Designing a minibinder for pyridoxal phosphate homeostasis protein

The target is pyridoxal phosphate homeostasis protein from Betaproteobacteria.

Target sequence: MPIIPKNISQINQNIQEAITLSSFDEKVTLVAVSKGQPFTNIVTAFDAGIINFGENYLQEALDKKSHLEKLAIQWHFLGPIQSNKCKLITENFDWVHSIDRVKVMKLLNDFRPSYMRPLNICIQINSSGEETKSGIAINNAHEYLNDLIASLKELPMLKLRGIMSIPSNTENINQVVTEFKSMYKLYTELKTQIDTVDTLSMGMSNDYKLAIEHGSNLVRIGTAIFGAREIKINGSDN

Starting binder sequence: MIWRYVRLDGRLFRYYFKGRDLLLFYEDGSPHNYAKIIREPSGRLRAFLHGDNDELLEEMLVKHPSVVREHFRRNDEERDN

Predicted structure:
């Protein structure tokens, strides 16, 4: 596929340029978000050098993984975590970015097979203040983070790597920058407390350069790699 | 063009169709995102989403599919006349 490899090459150049212009001097991890993509597009992206793939929906991810077992992929779960799905998530993924409560942490820890490396986790922060968004509200983040961190001492099959955000749906670039700055501040505070924290997961197809300029070191890019994704239109309103 | 309105994520947005493209706008008229709509020979409608921050457009297509079907139904009736 000349399109997918070409897109990846351009994104890698853009990432390197953003790193050079930033004051953070950190390598940036590129996670290819493959939701809604056939497994053959994942093979194409892997052959172009992508190792980290992100999925939002458990069953879709499991179906695709069954075709990809030969590839040395690092799998990231990015979607909402239902308690009854924690066993399958922790058995089949290397990273989970969407942690937002202690109950889920305990389930992911307890079901993680002892022969596997600890699960890499990020805590999802709602940097927007919008109640319909997932994650821990940033204005309450210190209290909830302290509770989560205290719980981690008893959860040896989890490794806290950092925090994750999805920016507001907003027309105002200054609002997005404000959210990125708030995330970076929280990240640096957390990093001083916990030696394993080294990941700030923020930035997507339309804003990853700006996110890197404001301290991101992990970006989650879907449409800029794979192009538009398809939705089947339902027969009736819900 | 005539603006139509839809409530997504508790907020009001504007939309209209330009040919087969569904265009979504913030309430103030600034652009948000768009979907290209394709009708299969069977009559089934498929939408193609651009941009990773596409949750609102997906909500619109999933929860309000009649918006799209009515647009294509009206266009079919106009051709028949």
């Amino acid at each position: 596929m000349p399109i997918i490899p070409k897109n990846i090459s351009q994104i890698n150049q853009n990432i390197q340029e953003a790193i050079t212009l930033s004051s953070f001097d950190e390598k940036v991890t590129l996670v290819a978000v493959s939701k809604g993509q056939p497994f053959t597009n994942i093979v194409t992206a892997f052959d172009a050098g992508i190792i980290n793939f992100g999925e939002n929906y458990l069953q879709e991810a499991l179906d695709k993984k069954s075709h990809l077992e030969k590839l040395a992929i690092q799998w990231h779960f990015l979607g909402p975590i239902q308690s009854n799905k924690c066993k399958l998530i922790t058995e089949n993924f290397d990273w989970v970015h969407s942690i937002d409560r202690v109950k889920v942490m305990k389930l992911l820890n307890d079901f993680r097979p002892s022969y596997m490396r600890p699960l890499n986790i990020c805590i999802q922060i709602n940097s927007s203040g919008e109640e319909t968004k997932s994650g821990i509200a940033i204005n309450n983040a210190h209290e909830y983070l302290n509770d989560l961190i205290a719980s981690l001492k008893e959860l040896p099959m989890l490794k806290l790597r950092g925090i994750m955000s999805i920016p507001s749906n907003t027309e105002n670039i200054n609002q997005v920058v404000t959210e990125f700055k708030s995330m970076y501040k929280l990240y640096t505070e957390l990093k001083t407390q916990i030696d394993t924290v080294d990941t700030l997961s923020m930035g997507m197809s339309n804003d990853y350069k700006l996110a890197i300029e404001h301290g991101s070191n992990l970006v989650r890019i879907g449409t800029a790699i794979f192009g538009a994704r398809e939705i089947k239109i339902n027969g009736s309103d819900n | 063009m005539i603006w139509r309105y839809v409530r997504l994520d508790g907020r009001l947005f504007r939309y209209y169709f330009k040919g087969r493209d569904l265009l979504l706008f913030y309430e103030d008229g600034s652009p948000h995102n768009y979907a290209k709509i394709i009708r299969e020979p069977s009559g089934r409608l498929r939408a193609f989403l651009h941009g990773d921050n596409d949750e609102l457009l997906e909500e619109m297509l999933v929860k309000h599919p009649s918006v799209v079907r009515e647009h294509f139904r009206r266009n079919d009736e106009e051709r028949d006349n």

All structures and binding outcomes here are computed, not measured.

Problem 1. Arg11 lies in the second strand of the starting binder, our first parent, which has no reliable pose from which to read contacts. What is the predicted binding outcome of R11A?

Solution. A reduction. The variant also lacks a reliable pose, so contacts cannot explain the drop. The parent stays.

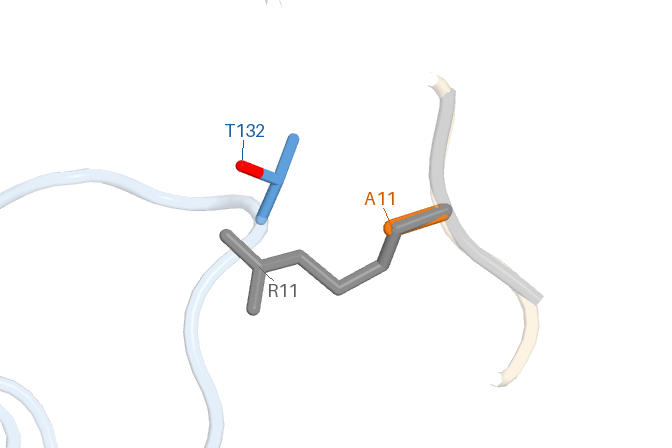
R11A near target Thr132, with the old binder laid onto the new pose (old side chain gray, new one orange, target residues blue). Each close-up shows one of several predicted models, with close polar atoms joined by dashes; the description keeps to bonds found in a majority of the models.

Problem 2. Binder Ala47, in the fifth strand, likewise has no dependable contacts. Before ordering A47V, ask: is it expected to hurt binding?

Solution. No, it helps greatly in the model, and this variant becomes the parent. A credible pose appears, in which Val47 makes a backbone-to-backbone hydrogen bond with target Ile231 and packs against Ile231 and Ile233. Valine favors strands and offers more hydrophobic surface than alanine, which probably suits these isoleucines.

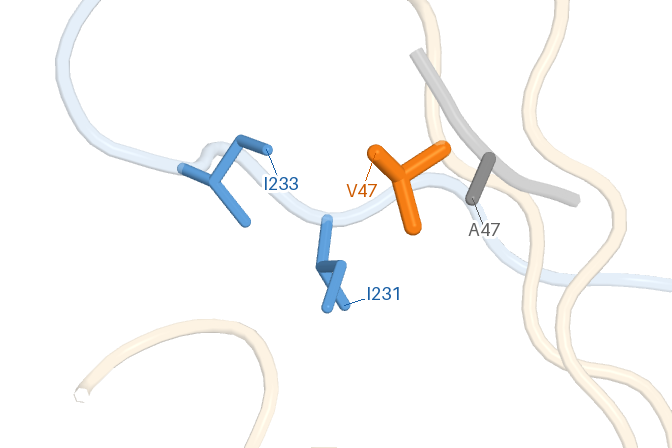
A47V with target Ile231 and Ile233.

Problem 3. Leu61, in the binder's first helix, only grazes target Ile233. Give a verdict on L61E: tighter, looser or the same predicted binding?

Solution. Much looser, so the parent stays. The pose becomes unreliable. A charge may be unwelcome beside this hydrophobic patch, though so light a contact hardly explains the loss.

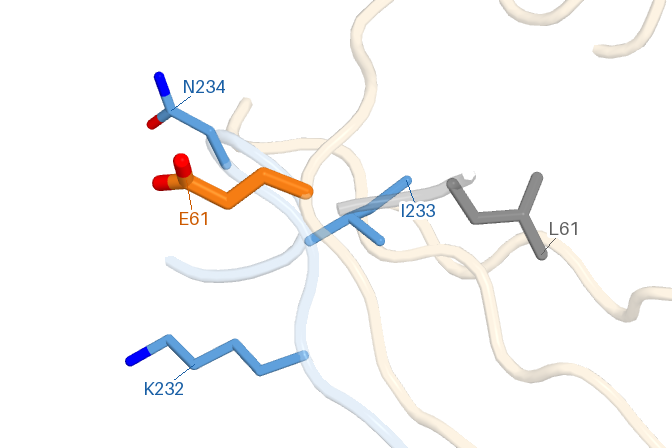
L61E laid onto the parent's pose, with target Lys232, Ile233 and Asn234.

Problem 4. Binder loop residue His32 rests against target Asn206. What does H32F do to predicted binding?

Solution. It brings a large reduction and is dropped. Phe32 leaves Asn206, and its backbone hydrogen-bonds to target Asn169. Binder Arg46 and Leu61 gain packing on target Glu230 and Ile231, but binder Gly51 loses its hydrogen bond to target Thr223. Histidine's polar ring may suit these polar surroundings better.

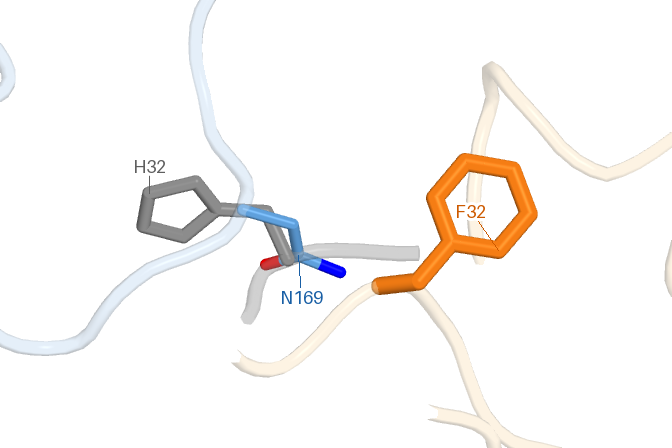
H32F with target Asn169, the old binder laid onto the new pose.

Problem 5. Return to binder Leu61 and its light touch on target Ile233. Would L61Y be expected to harm binding?

Solution. Yes, predicted binding suffers badly, and no trustworthy pose remains. Leucine stays. Since both glutamate and tyrosine fare poorly, a moderately sized nonpolar side chain may be needed, perhaps for the binder's own packing.

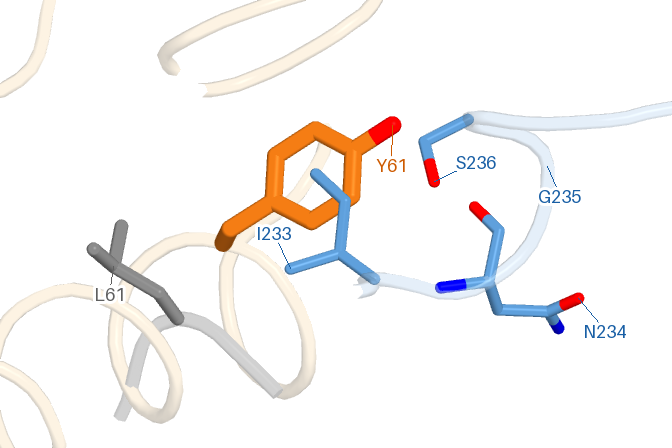
L61Y laid onto the parent's pose, with target Ile233, Asn234, Gly235 and Ser236.

Problem 6. Binder loop residue Asp52 packs against target Met204, Ser205 and Gly222. It hydrogen-bonds to the backbones of Ser205, Gly222 and Thr223, and to the Ser205 and Thr223 side chains. Is D52Y predicted to bind tighter, looser or the same?

Solution. Far looser, without a dependable pose, so Asp52 stays. A compact carboxylate can accept hydrogen bonds from several backbone amides and hydroxyls at once. Bulky tyrosine probably neither fits here nor replaces those bonds.

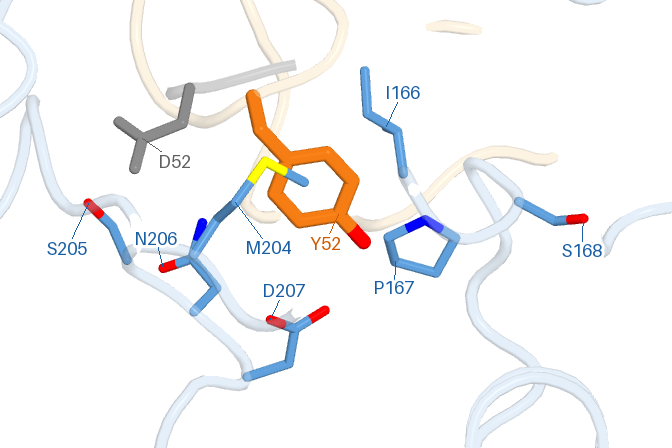
D52Y with target Ile166 to Ser168 and Met204 to Asp207.

Problem 7. Phe48, in the binder's fifth strand, lies against target Glu230. What outcome is predicted for F48Y?

Solution. A large reduction, with no credible pose, and the parent stands. The only addition is a hydroxyl, which might crowd its neighbors or be buried without a partner. The contacts do not settle this.

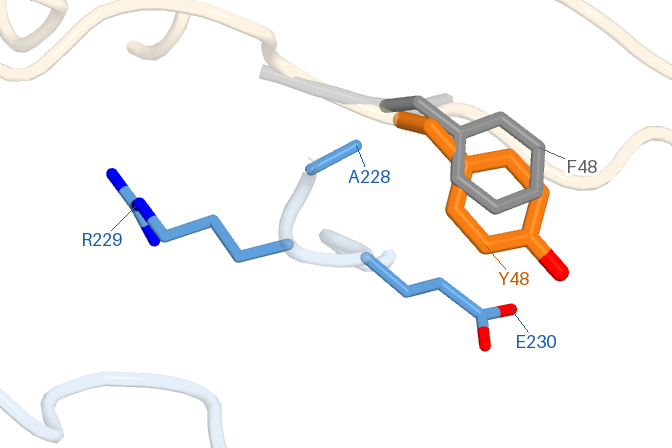
F48Y with target Ala228, Arg229 and Glu230.

Problem 8. Next along that strand, binder Leu49 pairs its backbone with target Arg229 and packs against Arg229 and Ile231. Does L49Y hurt binding in the model?

Solution. Yes, severely, and it is set aside. Tyr49 keeps both interactions with Arg229 but loses Ile231. A flat ring probably fits against that isoleucine less well than a branched aliphatic side chain.

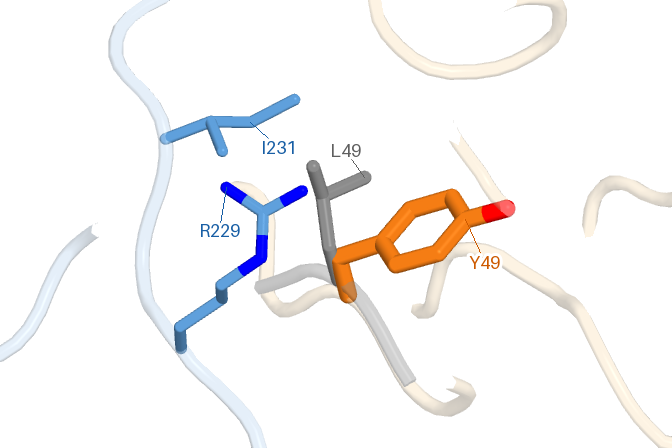
L49Y with target Arg229 and Ile231.

Problem 9. Glu55, in the binder's first helix, brushes target Lys35, Asn56 and Pro80. What is your prediction for E55A: tighter, looser or the same?

Solution. Tighter in the model, and this variant, carrying both A47V and E55A, becomes the parent. Ala55 makes no lasting target contact, and binder Pro65 stops packing on target Ile233, so the contacts do not explain the gain. Alanine may steady the helix while removing a charge that contributed little.

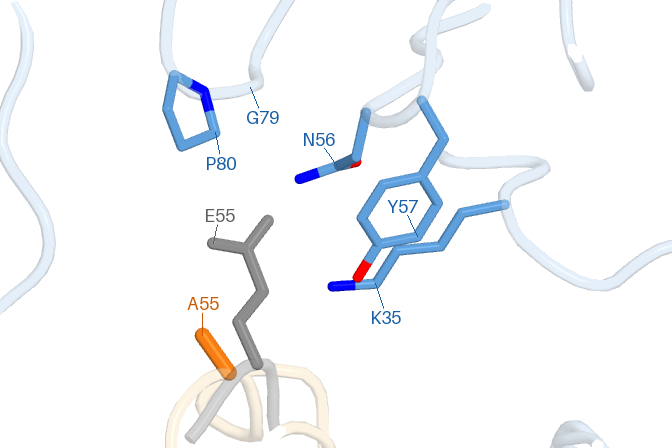
E55A with target Lys35, Asn56, Tyr57, Gly79 and Pro80.

Problem 10. Binder loop residue Ser30 hydrogen-bonds through its backbone to target Asn169. What is the computed outcome of S30D?

Solution. No meaningful shift, so the parent stays. Asp30 keeps the bond, probably because it needs no particular side chain. Other changes seem to balance: binder Asn53 gains a hydrogen bond to Asn169 and Pro65 regains target Ile233, while binder Asn33 loses its packing on Asn169 and Asp28 its backbone bond to target Glu171.

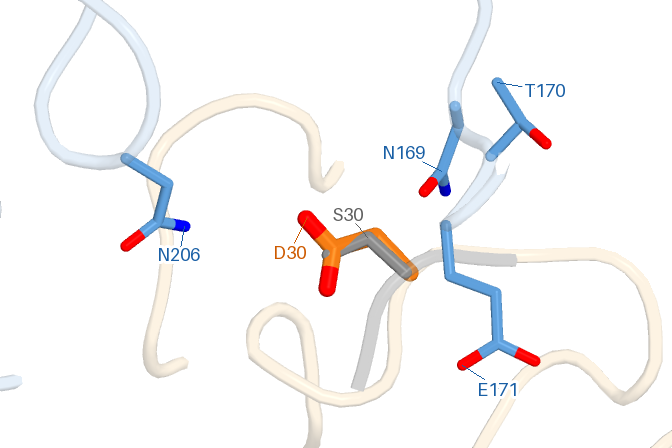
S30D with target Asn169, Thr170, Glu171 and Asn206.

Problem 11. In the current parent, binder His32 still rests on target Asn206. Is H32F expected to hurt binding in this background?

Solution. Yes, heavily, and His32 stays. Phe32 packs on target Asn169 and bonds to it through its backbone. Binder Tyr26, Arg46 and Leu61 gain contacts, but Asp28, Ser30 and Asn33 lose hydrogen bonds to target Glu171 or Asn169. In both trials phenylalanine abandons Asn206, suggesting that histidine helps seat this loop.

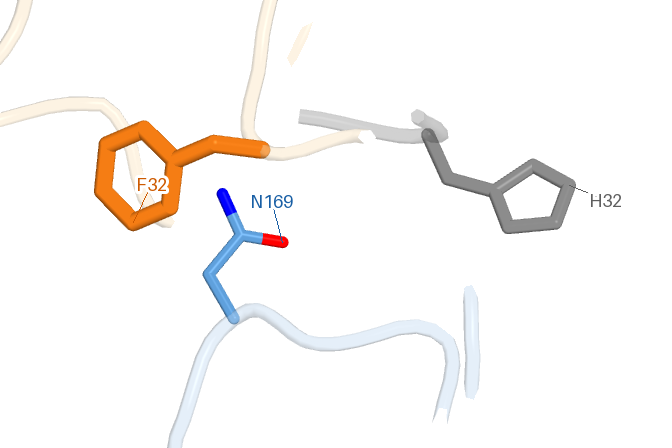
H32F with target Asn169, the old binder laid onto the new pose.

Problem 12. Leu57, in the binder's first helix, has no stable contact with the target. Does L57V make predicted binding tighter, looser or the same?

Solution. Much looser, so it is discarded. Val57 also makes no steady contact, yet the binder's loop contacts around target Asn169 and Glu171 rearrange, and binder Leu45 loses target Ile233. Valine suits helices less well than leucine and may disturb the fold that positions these residues.

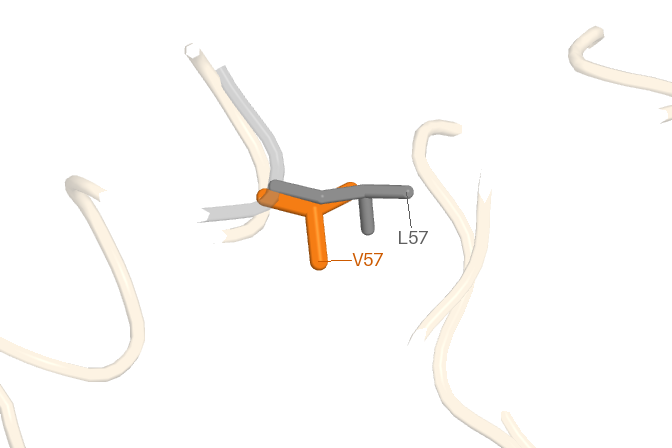
L57V, with no target residue close enough to draw.

Problem 13. Binder loop residue Glu27 has no lasting target contact. How does predicted binding respond to E27L?

Solution. There is no real change, and the parent is kept. Leu27 finds no steady partner either, which probably explains why losing the charge matters so little.

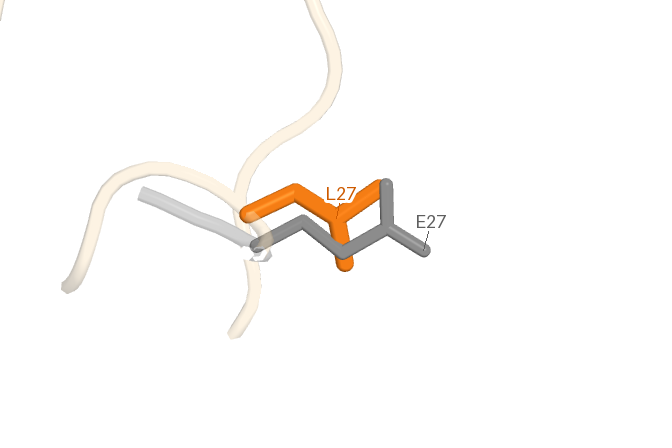
E27L, with no target residue close enough to draw.

Problem 14. Binder Val47 pairs its backbone with target Ile231 and packs on Ile231 and Ile233. Would V47A be expected to hurt binding?

Solution. Yes, predicted binding falls sharply and the pose becomes uncertain, so Val47 stays. Even with Ala55 present, a lone methyl group seems too little to hold the strand against the isoleucines.

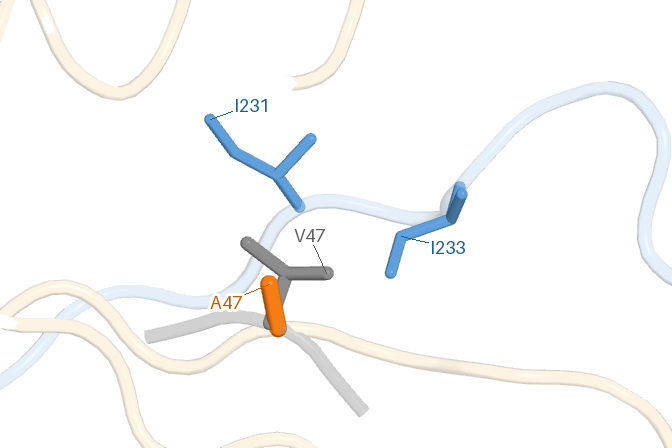
V47A with target Ile231 and Ile233.

Problem 15. Consider binder Leu49 again, backbone-bonded to target Arg229 and nestled against Arg229 and Ile231. Give a verdict on L49W: tighter, looser or the same in the model?

Solution. Far looser, with no convincing pose, and the parent stands. Together with the tyrosine result, this suggests that the site cannot accommodate a large aromatic ring.

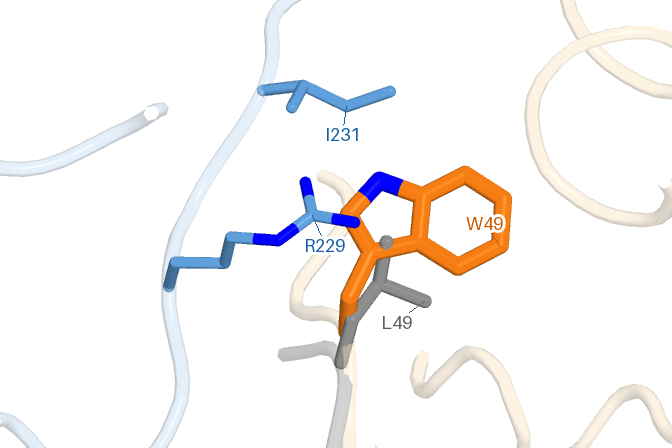
L49W with target Arg229 and Ile231.

Problem 16. Val62, in the binder's first helix, skims target Ile231, Lys232, Ile233 and Asn234. What is the predicted outcome of V62T?

Solution. No appreciable shift, so Val62 stays. Thr62 still brushes Ile231, Lys232 and Ile233. It has nearly valine's shape, and such a peripheral position apparently tolerates a hydroxyl.

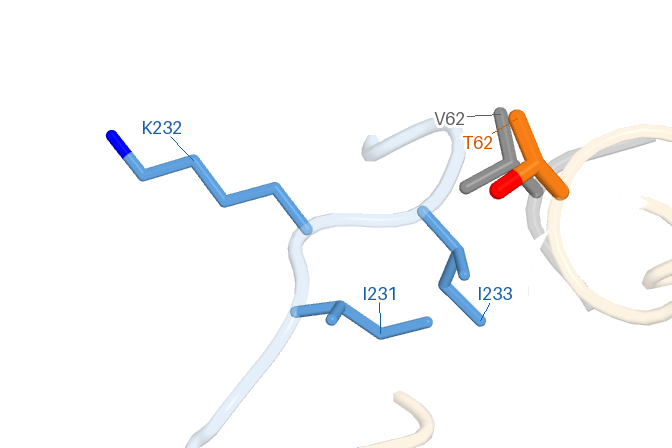
V62T with target Ile231, Lys232 and Ile233.

Problem 17. Binder loop residue Asn33 packs against target Asn169 and hydrogen-bonds to it. Is N33T predicted to harm binding?

Solution. No, it is essentially neutral, and the parent remains. Thr33 only grazes target Asn169 and Asn206. Binder Asp28 loses its bond to target Glu171, and binder Asn53 its packing on Asn169. These contacts may be worth little because water can replace them.

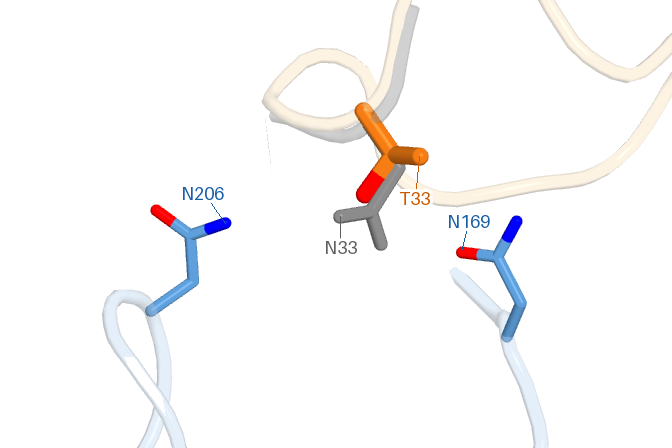
N33T with target Asn169 and Asn206.

Problem 18. Binder Leu49 still pairs with the backbone of target Arg229 and packs on Arg229 and Ile231. Is predicted binding with L49I tighter, looser or the same?

Solution. About the same, so Leu49 stays. Ile49 preserves all these contacts, while binder Pro31 gains packing on target Glu171 and binder Asp28 loses its bond there. Unlike the two aromatics, isoleucine matches leucine's size and aliphatic character, which is probably what counts.

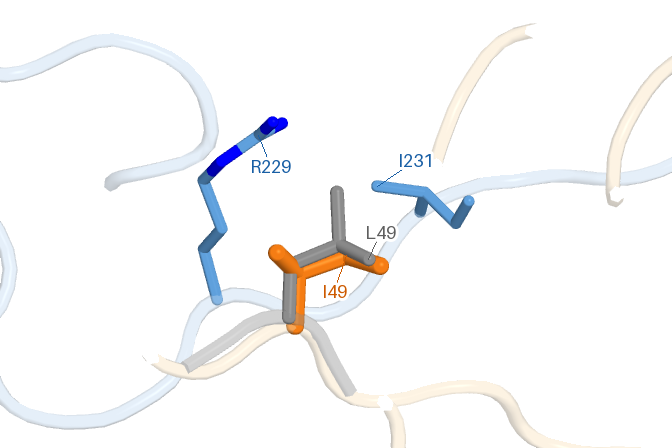
L49I with target Arg229 and Ile231.

The best design overall comes from trial 9 and carries A47V and E55A. It has a confidently modelled interface and is predicted to bind far better than the start.

Final binder sequence: MIWRYVRLDGRLFRYYFKGRDLLLFYEDGSPHNYAKIIREPSGRLRVFLHGDNDALLEEMLVKHPSVVREHFRRNDEERDN

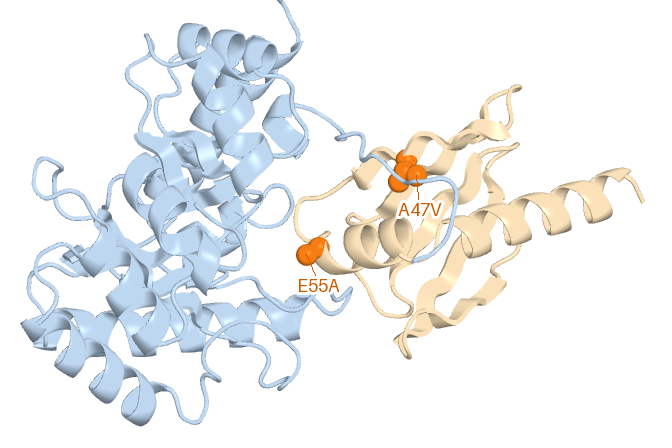
The final complex, with the target pale blue, the binder pale orange and side chains that differ from the start as orange spheres.

For this target, the predictions favor a binder strand that pairs with the backbone of target Arg229 and Ile231. On that strand they favor valine over alanine at position 47, against target Ile231 and Ile233, phenylalanine over tyrosine at 48, and leucine or isoleucine at 49. In the binder's loops, they favor aspartate at 52, bonded to target Ser205, Gly222 and Thr223, and histidine at 32, beside target Asn206.

The model also shows salt bridges from binder Arg44 and Arg46 to target Glu230, from binder Asp54 to target Lys35 and Arg229, and from binder Glu58 to Arg229, though no trial substitutes these residues.

In the binder's first helix, the predictions favor alanine over glutamate at 55 and keeping leucine at 57 and 61, even though those leucines have little or no target contact. Binder positions 27, 30, 33 and 62 each tolerate the one substitution tried. The predictions argue against shrinking Val47, putting a large ring at 49 or 52, placing phenylalanine at 32, and introducing glutamate or tyrosine at 61.